Client: The target is the WIYLD domain-containing protein, from the 50 kb inversion clade: MAPNPRVTNAYNAMRTLGISDDEVRPVLKRLLKVYGNSWELIEEDNYQTLVHAYFESMEYQVSTNFFYLSIYTSI
The starting antibody, with its heavy chain (H:) and light chain (L:), is: VH: DVQLQESGPGLVKPSQSLSLTCTVTGYLVDFYSYWNWIRQFPGNELEWMGYIDEDGKTNYNPSLKSRISITRDTSKNQFFLQLNPVTTEDTATYYCARILAETGSFAYWGQGTLVTVSA VL: DIKMTQSPSLMSASPGEKVTMTCSASSSIKFVYWYQQKPRSSPKPWIYLTSNLASGVPARFSGSGSGTSYSLTISSMEAEDAATYYCQQSSKGIYTFGAGTKLEIK

Computed backbone of the complex, before any changes:
């Protein structure tokens, strides 16, 4: 069975940002569930919703990385 | 804990320019988000005005098309509204807001700033 | 351009009453968003994607609808629920709010 081309296209779009399929998969699944499988809203504007949702999911990790850098540079 | 705060003059004369600043803390303005201006008129009606994204790309309410400009200064982590020219019908409370993409809602709002346009 | 019409513009309810307010779109939309606003405060996300409660919203609230007709329901009115409620939609990157329903406690 061929892969769903909409999933493949989403992974390809995120790869251009250096984000792996494994990193995208949980975010994409969550968005599809919350958005009622409305692919059009996810695909709109070159997947901007998916891009933003991915980096929102990393908001804690981004803050943690800044926290680590701040600790290293202060000590 | 993302916070947004509006600032700028509270009084502007008709035919002049309205200029507001949104100062963002807890998130980078150039980091994957939509940064919006929304206003609330004295009759309590809300109007989305436009946004600027992480790349500086803008999207405006067509009703404001020729009068609005949204810009940013990433070094200060701020984004700006300019509305020119204004009339008394532009008297409103102006909010800056951020969309949470996972829900699609305006999840973060500033406290709002009243701008009165009066001769 | 999609117009959002809220009804009624003003309503009152006694504690314990069921409250229903409506939001109509001028053409079919996929989702509606609801915001609660109290005096001197910015709007707060209340219901997203038609039926999902925002964080901290009491379980007595619910949202429903499809197509052009959407509603917000409070199963049992509480005094703290007195506020103005706005519906909002997005389509093709354009965001449109209803004019609001002001809900008062009797």
């Amino acid at each position: 069975m061929a892969p769903n081309p909409r999933v493949t296209n989403a992974y390809n779009a995120m790869r251009t940002l250096g984000i792996s399929d494994d990193e995208v998969r949980p975010v994409l699944k969550r968005l599809l569930k919350v958005y009622g499988n409305s692919w059009e809203l996810i695909e709109e504007d070159n997947y901007q919703t998916l891009v933003h949702a991915y980096f929102e999911s990393m908001e804690y990790q981004v803050s943690t990385n800044f926290f680590y850098l701040s600790i290293y540079t202060s000590i | 804990d993302v916070q947004l705060q509006e600032s700028g003059p509270g009084l502007v004369k008709p035919s002049q320019s309205l200029s507001l600043t949104c100062t963002v803390t807890g998130y980078l303005v150039d980091f994957y988000s939509y940064w919006n201006w929304i206003r609330q008129f004295p009759g309590n009606e809300l109007e989305w005005m436009g946004y600027i994204d992480e790349d500086g790309k803008t999207n405006y309410n067509p009703s404001l098309k020729s009068r609005i400009s949204i810009t940013r200064d990433t070094s200060k982590n701020q984004f700006f509204l300019q509305l020119n020219p204004v009339t008394t019908e532009d008297t409103a409370t102006y909010y800056c807001a951020r969309i949470l993409a996972e829900t699609g809602s305006f999840a973060y709002w500033g406290q709002g700033t009243l701008v009165t346009v009066s001769a | 351009d999609i117009k959002m019409t809220q009804s009624p513009s003003l309503m009152s309810a006694s504690p314990g009453e069921k409250v229903t307010m409506t939001c109509s779109a001028s053409s079919s939309i996929k989702f509606v968003y609801w915001y609660q606003q109290k005096p001197r405060s910015s709007p707060k996300p209340w219901i997203y994607l038609t039926s999902n409660l925002a964080s901290g919203v009491p379980a007595r609230f619910s949202g429903s609808g499809s197509g052009t007709s959407y509603s917000l329901t409070i199963s049992s009115m509480e005094a703290e629920d007195a506020a103005t409620y706005y519906c909002q939609q997005s389509s093709k990157g354009i965001y449109t709010f209803g004019a609001g329903t002001k809900l008062e406690i009797k």
Nothing here has been measured in a lab: the structures are modelled, and each effect is called from how a structure prediction model scores the interface.

Client: Counting residues sequentially along each chain, what happens with H:Y32K, H:Y51H and H:K57N together?

Consultant: H:Tyr32, in CDR-H1, packs against the target's Val51, His52 and Phe55. In CDR-H2, H:Lys57 forms a salt bridge with target Asp45, while H:Tyr51 only grazes that same residue. The variant is less likely to bind, by the model, so the starting design remains the running best. None of the three new side chains is placed reliably. A plausible reason is that a charged lysine suits Val51 and Phe55 less well than an aromatic ring, but the edits come together and none can be singled out.

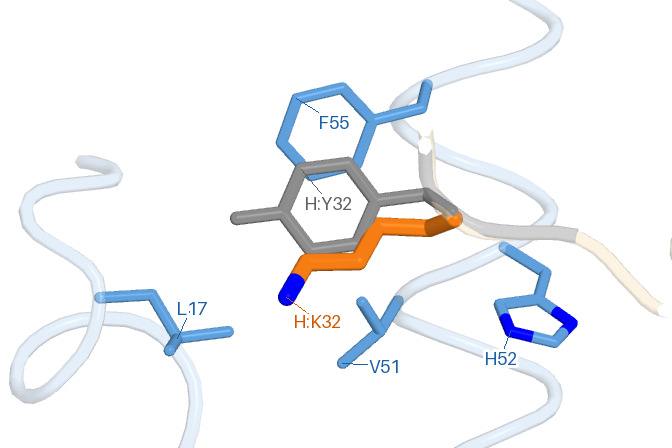
Close-up of H:Y32K, with the old side chain in gray, the new one in orange and target residues Leu17, Val51, His52 and Phe55 in blue. The close-ups each come from a single predicted structure, whose polar contacts are dashed; the text goes by what most predictions agree on, which may be fewer bonds.

Client: Next, from the same design: H:Y34S, H:E102W and L:F31L.

Consultant: H:Tyr34 in CDR-H1 packs on target His52. H:Glu102 in CDR-H3 packs on Arg30 and Leu31, has a salt bridge with Arg30, and makes a backbone hydrogen bond to Glu56. L:Phe31 in CDR-L1 packs on Tyr35 and Leu41. Predicted affinity stays level, and the variant is not carried forward. H:Ser34 has only slight contact with Gln48 and His52, and L:Leu31 keeps both of its neighbors. H:Trp102 gives up the salt bridge but packs on Arg30 and Tyr60 and keeps the backbone bond, which may be why losing the charge pair costs so little.

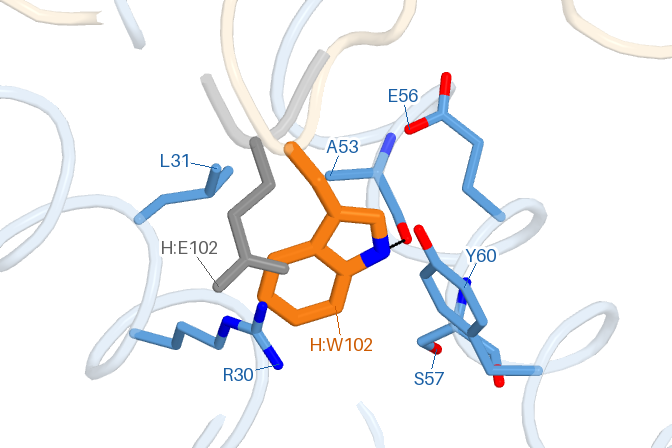
Close-up of H:E102W, with target residues Arg30, Leu31, Ala53, Glu56, Ser57 and Tyr60.

Client: And H:S33T with H:L100D?

Consultant: H:Ser33, in CDR-H1, makes slight contact with target His52; H:Leu100, in CDR-H3, packs on Glu56. By the model, this variant is much less likely to bind, and the running best stands. Neither new side chain has a dependable position. One likely problem is H:Asp100, which brings a negative charge to a spot that faces the target's own acid, Glu56. This pair alone can't separate the two edits.

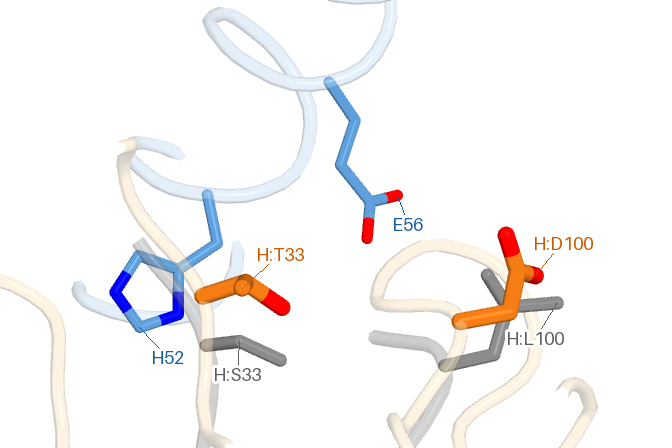
Close-up of H:L100D and H:S33T, with target residues His52 and Glu56.

Client: Then try H:S33T again, this time with L:F31Y.

Consultant: H:Ser33 still just brushes His52, and L:Phe31 packs on Tyr35 and Leu41. There is no real change in predicted affinity, so the starting design is kept. H:Thr33 touches His52 as lightly as serine does. L:Tyr31 packs on Leu41, and its side chain hydrogen-bonds to the backbone of Tyr35. Since H:S33T is tolerated here, suspicion over the previous variant shifts toward H:L100D.

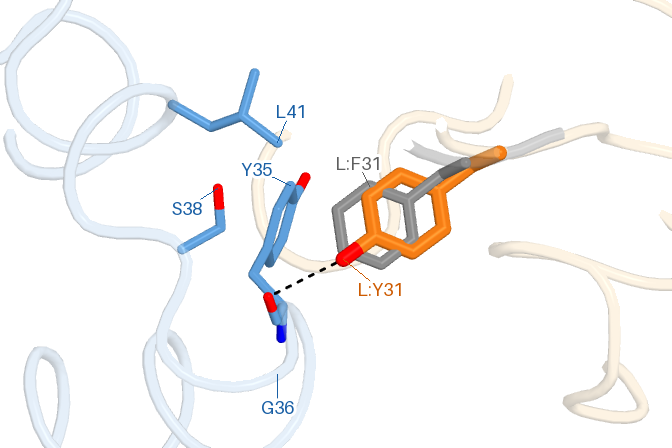
Close-up of L:F31Y, with target residues Tyr35, Gly36, Ser38 and Leu41.

Client: What about H:I99H and L:L49Y?

Consultant: H:Ile99, in CDR-H3, lightly touches target Glu56. L:Leu49, in CDR-L2, packs on Val34 and Tyr35. The model sees the variant as no more and no less likely to bind; the running best is unchanged. H:His99 has the same light touch on Glu56. L:Tyr49 keeps both packing partners and adds a hydrogen bond to Tyr35, and H:Ala101 now packs on Thr49. Why these extra contacts bring no gain, the contacts themselves don't show.

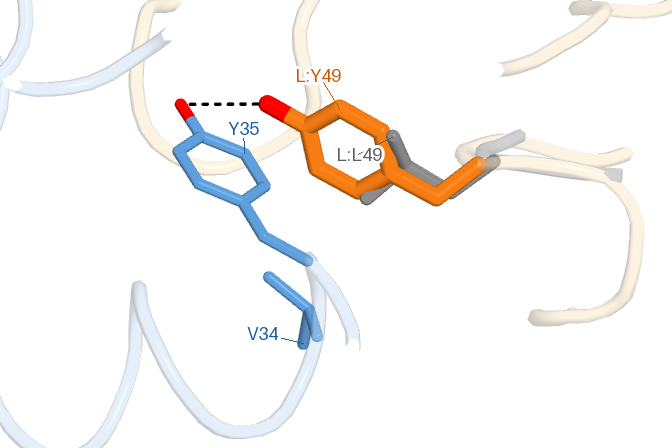
Close-up of L:L49Y, with target residues Val34 and Tyr35.

Client: Now H:Y34F and L:L49I.

Consultant: H:Tyr34 packs on target His52, and L:Leu49 on Val34 and Tyr35. Predicted affinity neither rises nor falls, and neither edit is carried forward. H:Phe34 packs on His52 and also on Gln48; L:Ile49 holds the same two partners as leucine, with L:Tyr48 now packing on Val34 as well. Both swaps are conservative in size and greasiness, which probably explains the flat result.

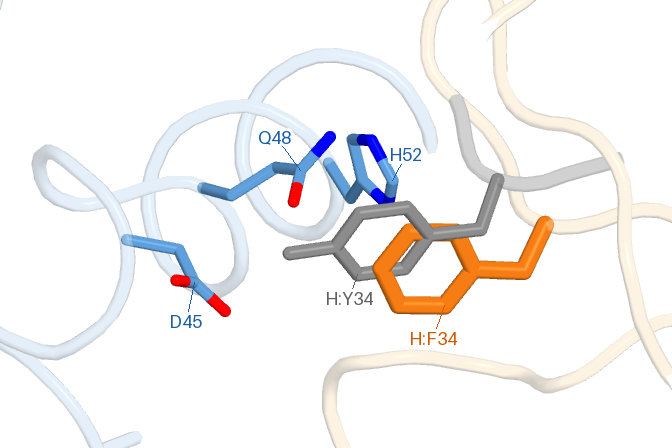
Close-up of H:Y34F, with target residues Asp45, Gln48 and His52.

Client: H:F31M together with H:G56E?

Consultant: H:Phe31, in CDR-H1, packs on target Phe55. H:Gly56, in CDR-H2, has no steady contact. The variant comes out about as likely to bind as before, by the model, and the starting design stays in place. H:Met31 loses the Phe55 packing and only skims Glu59, while H:Glu56 touches nothing steadily. The inference is that the ring at H:31 contributes little to the prediction in this design.

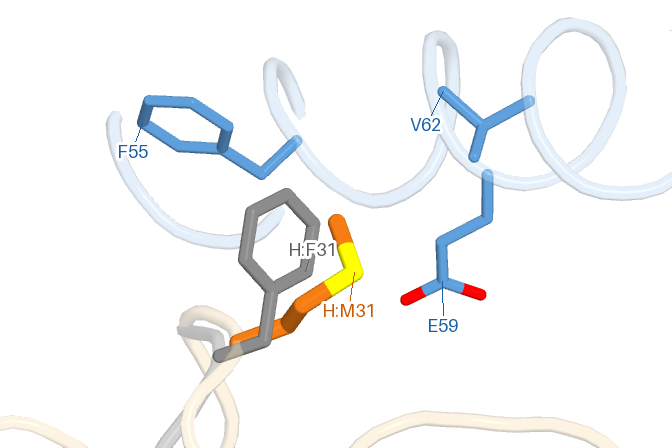
Close-up of H:F31M, with target residues Phe55, Glu59 and Val62.

Client: Let's hear about three at once: H:I99R, H:G104Y and L:G93K.

Consultant: All three old residues have only slight contacts: H:Ile99 with target Glu56, H:Gly104 in CDR-H3 with Tyr35, and L:Gly93 in CDR-L3 with Glu44. Predicted affinity rises by a large margin, and this variant becomes the running best. H:Arg99 forms a salt bridge with Glu44. H:Tyr104 packs on Leu41 and Glu44 and hydrogen-bonds to Glu44. L:Lys93 packs on Glu44 and Asp45 and pairs its charge with Asp45. Nearby, H:Tyr34 gains packing on and a hydrogen bond to Gln48, and H:Tyr27 gains a hydrogen bond to Glu59. The likely reason is new positive charge beside two target acids, though the edits' shares can't be separated.

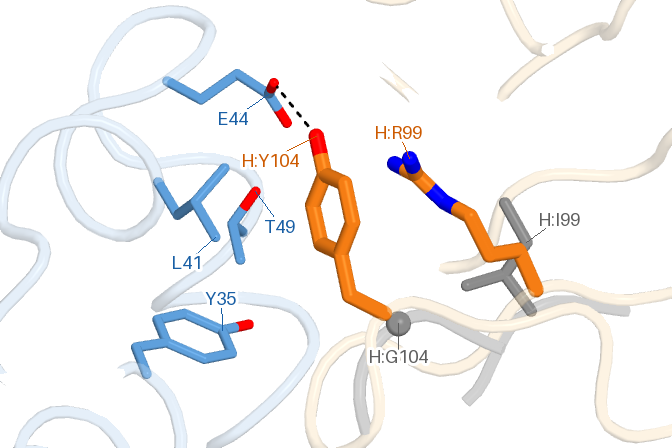
Close-up of H:G104Y and H:I99R, with target residues Tyr35, Leu41, Glu44 and Thr49.

Client: On that design, H:Y34R and H:E54D.

Consultant: H:Tyr34 hydrogen-bonds to target Asp45 and Gln48 and packs on Gln48 and His52. H:Glu54, in CDR-H2, hydrogen-bonds to the same Gln48 and His52. The variant is more likely to bind, by the model, and both edits are carried forward. H:Arg34 makes salt bridges with Glu44 and Asp45 and hydrogen-bonds to Gln48; H:Asp54 keeps only its bond to His52. H:Arg99 also gains a hydrogen bond to His52, and H:Tyr104 packs on Thr49. Arginine's charge opposite the two acids is the probable source of the gain, although H:E54D is never tested apart from it.

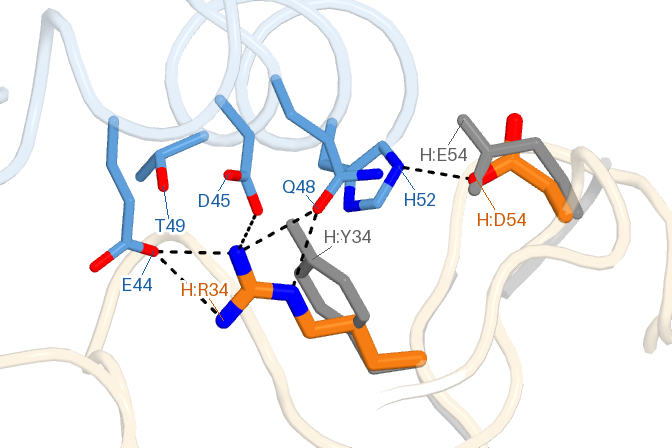
Close-up of H:Y34R and H:E54D, with target residues Glu44, Asp45, Gln48, Thr49 and His52.

Client: What do H:Y51K, H:D54E and L:Y48W do?

Consultant: H:Tyr51 grazes target Asp45, H:Asp54 hydrogen-bonds to His52, and L:Tyr48, a framework residue, lightly touches Val34. By the model, the variant is much less likely to bind, so the running best holds. H:Lys51 finds no steady contact, H:Glu54 keeps the His52 bond, and L:Trp48 packs on Val34. The losses lie elsewhere: H:Arg34 no longer bridges to Glu44, H:Arg99 drops its bond to His52, and H:Tyr104 stops packing on Glu44. Weaker charge pairing at Glu44 may contribute, but the contacts don't say which edit causes it.

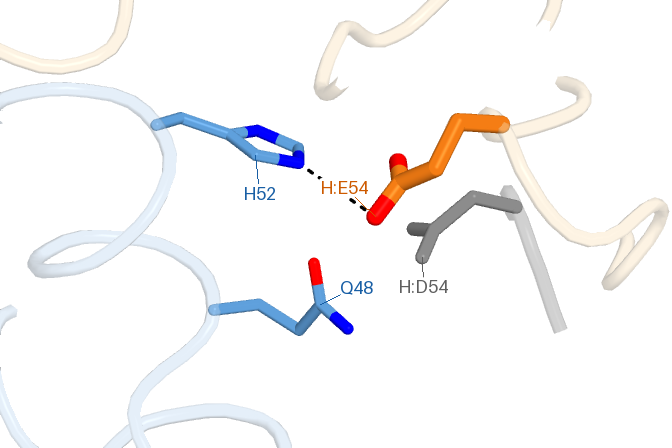
Close-up of H:D54E, with target residues Gln48 and His52.

Client: H:S33Q, H:L100Y and L:K30F next.

Consultant: H:Ser33 makes a backbone hydrogen bond to target His52, H:Leu100 packs on Glu56, and L:Lys30 in CDR-L1 skims Ser38. Predicted affinity falls sharply, and nothing is carried forward. The model can't settle any of the three new side chains against the target. That leaves no contacts from which to explain the drop or divide the blame.

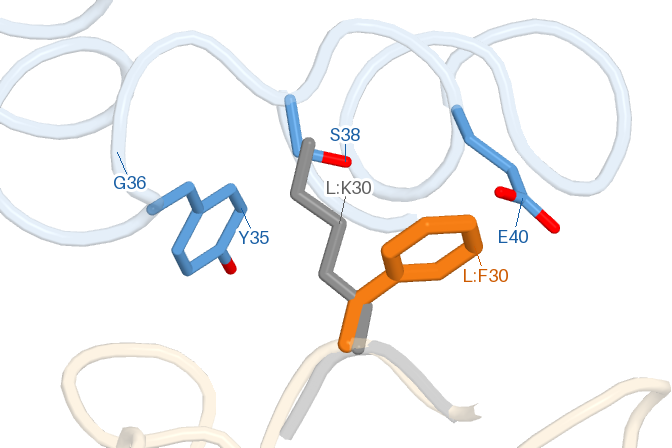
Close-up of L:K30F, the variant laid onto the earlier design's pose, with target residues Tyr35, Gly36, Ser38 and Glu40.

Client: And H:S33K, H:E102D and H:Y104D?

Consultant: H:Ser33 has its backbone bond to target His52. H:Glu102 packs on and bridges to Arg30, with a backbone bond to Glu56. H:Tyr104 packs on Leu41, Glu44 and Thr49 and hydrogen-bonds to Glu44. This is another variant that is much less likely to bind, by the model, and the running best survives. H:Lys33 gains a salt bridge with Glu59, and H:Asp102 retains all of glutamate's contacts. H:Asp104, however, packs only on Tyr35, and H:Arg34 loses its bridges to both Glu44 and Asp45. H:Arg99 also loses its His52 bond. Losing the large ring at H:104 is a reasonable suspect, not a proven one.

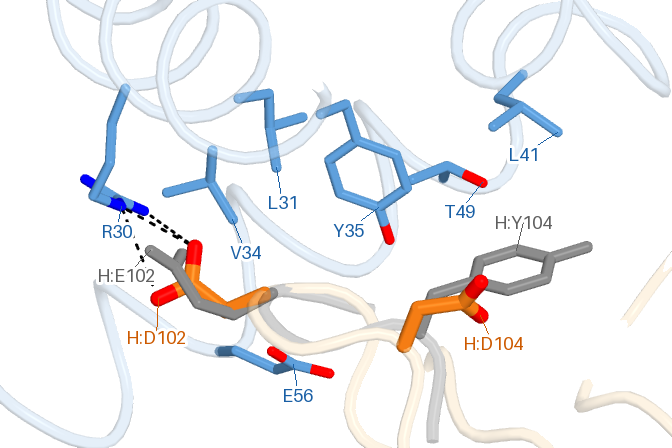
Close-up of H:E102D and H:Y104D, with target residues Arg30, Leu31, Val34, Tyr35, Leu41, Thr49 and Glu56.

Client: How about H:L100Q, L:F31Y and L:T50A?

Consultant: H:Leu100 packs on target Glu56, L:Phe31 packs on Tyr35, Ser38 and Leu41, and L:Thr50 in CDR-L2 has no steady contact. The model rates the variant more likely to bind, and it becomes the running best. H:Gln100 touches Glu56 only lightly, and L:Ala50 still contacts nothing steadily. L:Tyr31 now hydrogen-bonds to Ser38 and Glu40 and packs on Ser38, Glu40 and Leu41. Elsewhere, H:Arg99 packs on Thr49 and H:Tyr104 on Tyr35. Tyrosine's added polar group may help at L:31, but L:F31Y was neutral in the earlier design, so the credit stays shared.

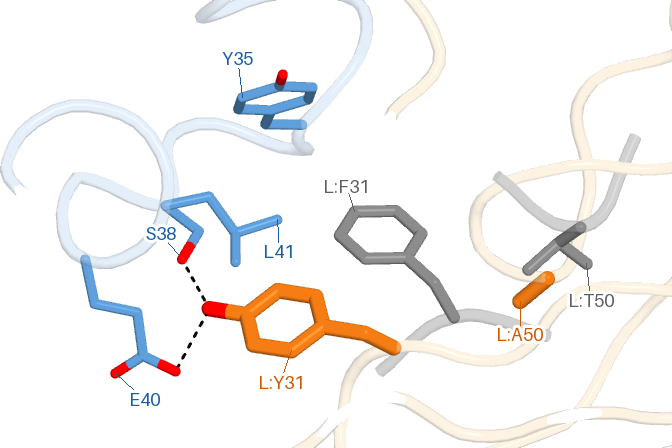
Close-up of L:F31Y and L:T50A, with target residues Tyr35, Ser38, Glu40 and Leu41.

Client: From there, H:R99N, H:Q100G and H:Y104K.

Consultant: H:Arg99 hydrogen-bonds to target Thr49 and His52 and packs on Thr49. H:Gln100 barely meets Glu56. H:Tyr104 packs on Tyr35, Leu41 and Thr49 and hydrogen-bonds to Glu44. Predicted affinity drops a long way, leaving the running best as it was. H:Asn99 has no steady contact, H:Gly100 touches Glu56 as lightly as before, and H:Lys104 keeps Leu41 and bonds to Thr49 but loses Glu44. H:Arg34 also loses its Glu44 bridge. Shortening H:99 and removing the ring at H:104 both strip contacts, so either could be responsible.

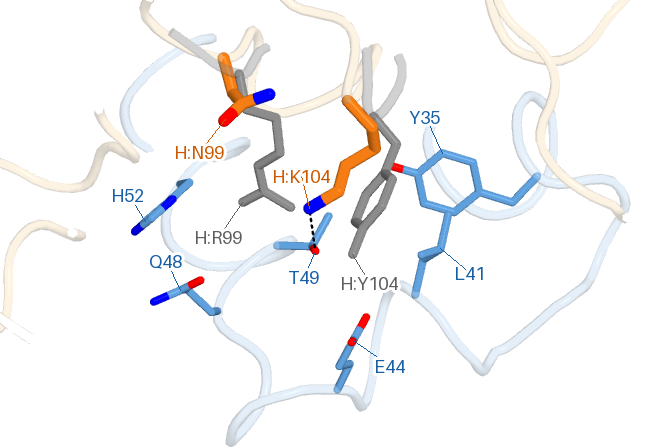
Close-up of H:Y104K and H:R99N, with target residues Tyr35, Leu41, Glu44, Gln48, Thr49 and His52.

Client: What of H:D54Y, L:Y31F and L:L49E?

Consultant: H:Asp54 hydrogen-bonds to target His52, L:Tyr31 bonds to Ser38 and Glu40, and L:Leu49 packs on Val34 and Tyr35. The variant is far less likely to bind, by the model, and is set aside. H:Tyr54 packs on Gln48 and His52. L:Phe31 loses the hydrogen bonds but packs on Tyr35, Ser38 and Leu41. L:Glu49 stays against Val34 and Tyr35, where a charge is probably less welcome than the uncharged side chains tolerated there before. H:Arg34 again loses its bridge to Glu44, and no single edit can be held to account.

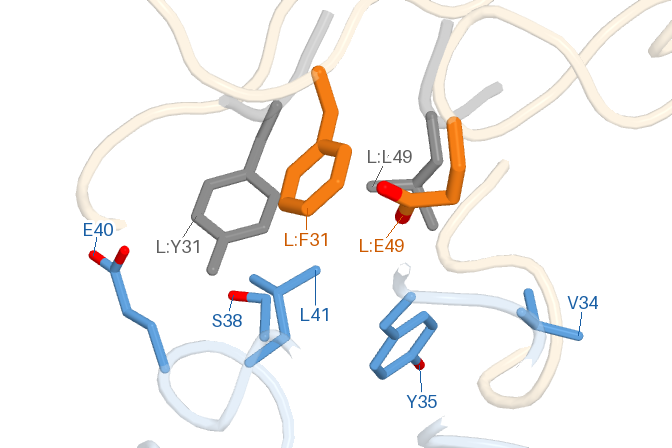
Close-up of L:Y31F and L:L49E, with target residues Val34, Tyr35, Ser38, Glu40 and Leu41.

Client: H:G26V, L:Y31V and L:K93N?

Consultant: H:Gly26, in CDR-H1, has no steady contact. L:Tyr31 has its bonds to target Ser38 and Glu40 and its packing there and on Leu41; L:Lys93 packs on Glu44 and Asp45 and bridges to Asp45. Predicted affinity falls, so the running best remains. H:Val26 still contacts nothing steadily, L:Val31 just touches Leu41, and L:Asn93 keeps a hydrogen bond to Asp45 without the charge pair. The light chain's lost contacts are the likely cause, shared between two edits.

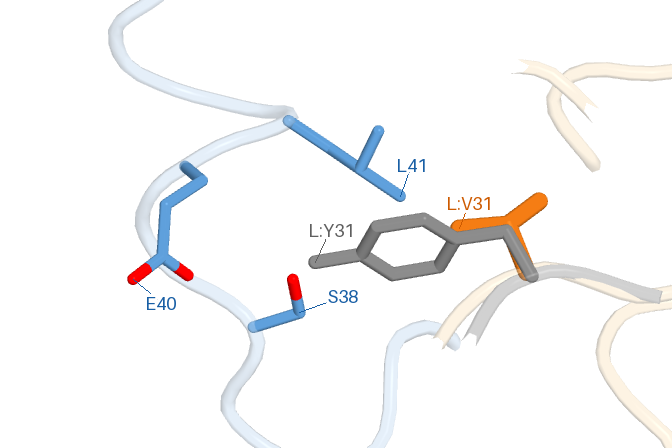
Close-up of L:Y31V, with target residues Ser38, Glu40 and Leu41.

Client: And H:Y32K again, now with H:R99Q and L:Y48E?

Consultant: H:Tyr32 packs on target Val51, His52 and Phe55, H:Arg99 on Thr49 with hydrogen bonds to Thr49 and His52, and L:Tyr48 on Val34. By the model, binding becomes much less likely, and the running best is kept. H:Lys32 still packs on its three neighbors, but H:Gln99 and L:Glu48 make no steady contact. H:Asp53 now lies near Asp45, a like charge, and H:Ala101 loses its backbone bonds to Tyr35 and Glu56. Losing arginine's contacts at H:99 probably matters, though the edits are not separated.

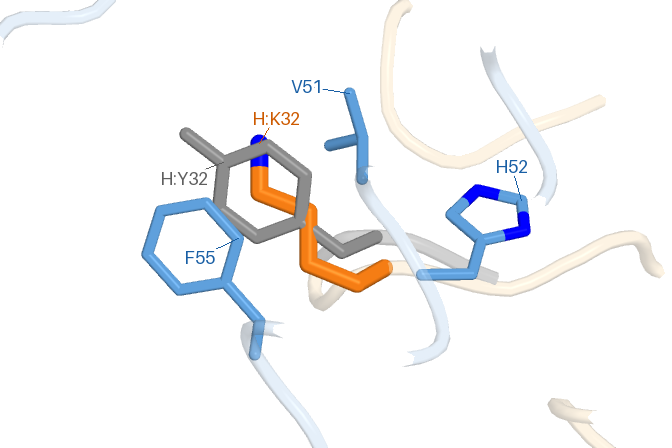
Close-up of H:Y32K, with target residues Val51, His52 and Phe55.

Client: So which design ends up on top?

Consultant: The one that brings in H:L100Q, L:F31Y and L:T50A, on top of H:I99R, H:G104Y, L:G93K, H:Y34R and H:E54D. By the model, it is far more likely to bind than the starting antibody. Its sequence is: VH: DVQLQESGPGLVKPSQSLSLTCTVTGYLVDFYSRWNWIRQFPGNELEWMGYIDDDGKTNYNPSLKSRISITRDTSKNQFFLQLNPVTTEDTATYYCARRQAETYSFAYWGQGTLVTVSA VL: DIKMTQSPSLMSASPGEKVTMTCSASSSIKYVYWYQQKPRSSPKPWIYLASNLASGVPARFSGSGSGTSYSLTISSMEAEDAATYYCQQSSKKIYTFGAGTKLEIK

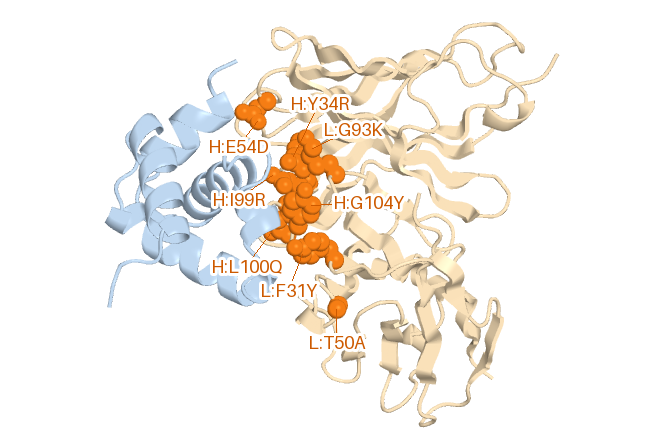
The whole final complex, with the target in pale blue, the binder in pale orange and the side chains that differ from the start as orange spheres.

Client: What does this target want from a binder?

Consultant: The predictions favor positive charge facing target Glu44 and Asp45. Arginine at H:34 and lysine at L:93 fill that role in the best design, and both arrive in variants that gain. Arginine at H:99 also arrives with a gain and ends up holding Thr49 and His52; asparagine and glutamine there lose those contacts in variants that fall far.

At H:104, the predictions favor tyrosine, which reaches Tyr35, Leu41, Thr49 and Glu44; aspartate and lysine both appear in much weaker variants. Keep an aromatic ring at H:32, against Val51, His52 and Phe55, since lysine falls both times, though never alone. At L:31, tyrosine is the best-supported choice. Phenylalanine and leucine are tolerated in the early design, while valine appears in a losing variant. L:49 accepts leucine, isoleucine or tyrosine against Val34 and Tyr35, but glutamate is a risk.

At H:102, glutamate pairs with Arg30, yet tryptophan is tolerated, so that charge looks useful rather than essential. At H:100, avoid aspartate near Glu56; glutamine is the safer choice. More broadly, be wary of edits that cost H:Arg34 its bridge to Glu44, a loss that recurs in several of the weakest variants. Most edits were tested in groups, so these are leanings to test one at a time, not rules.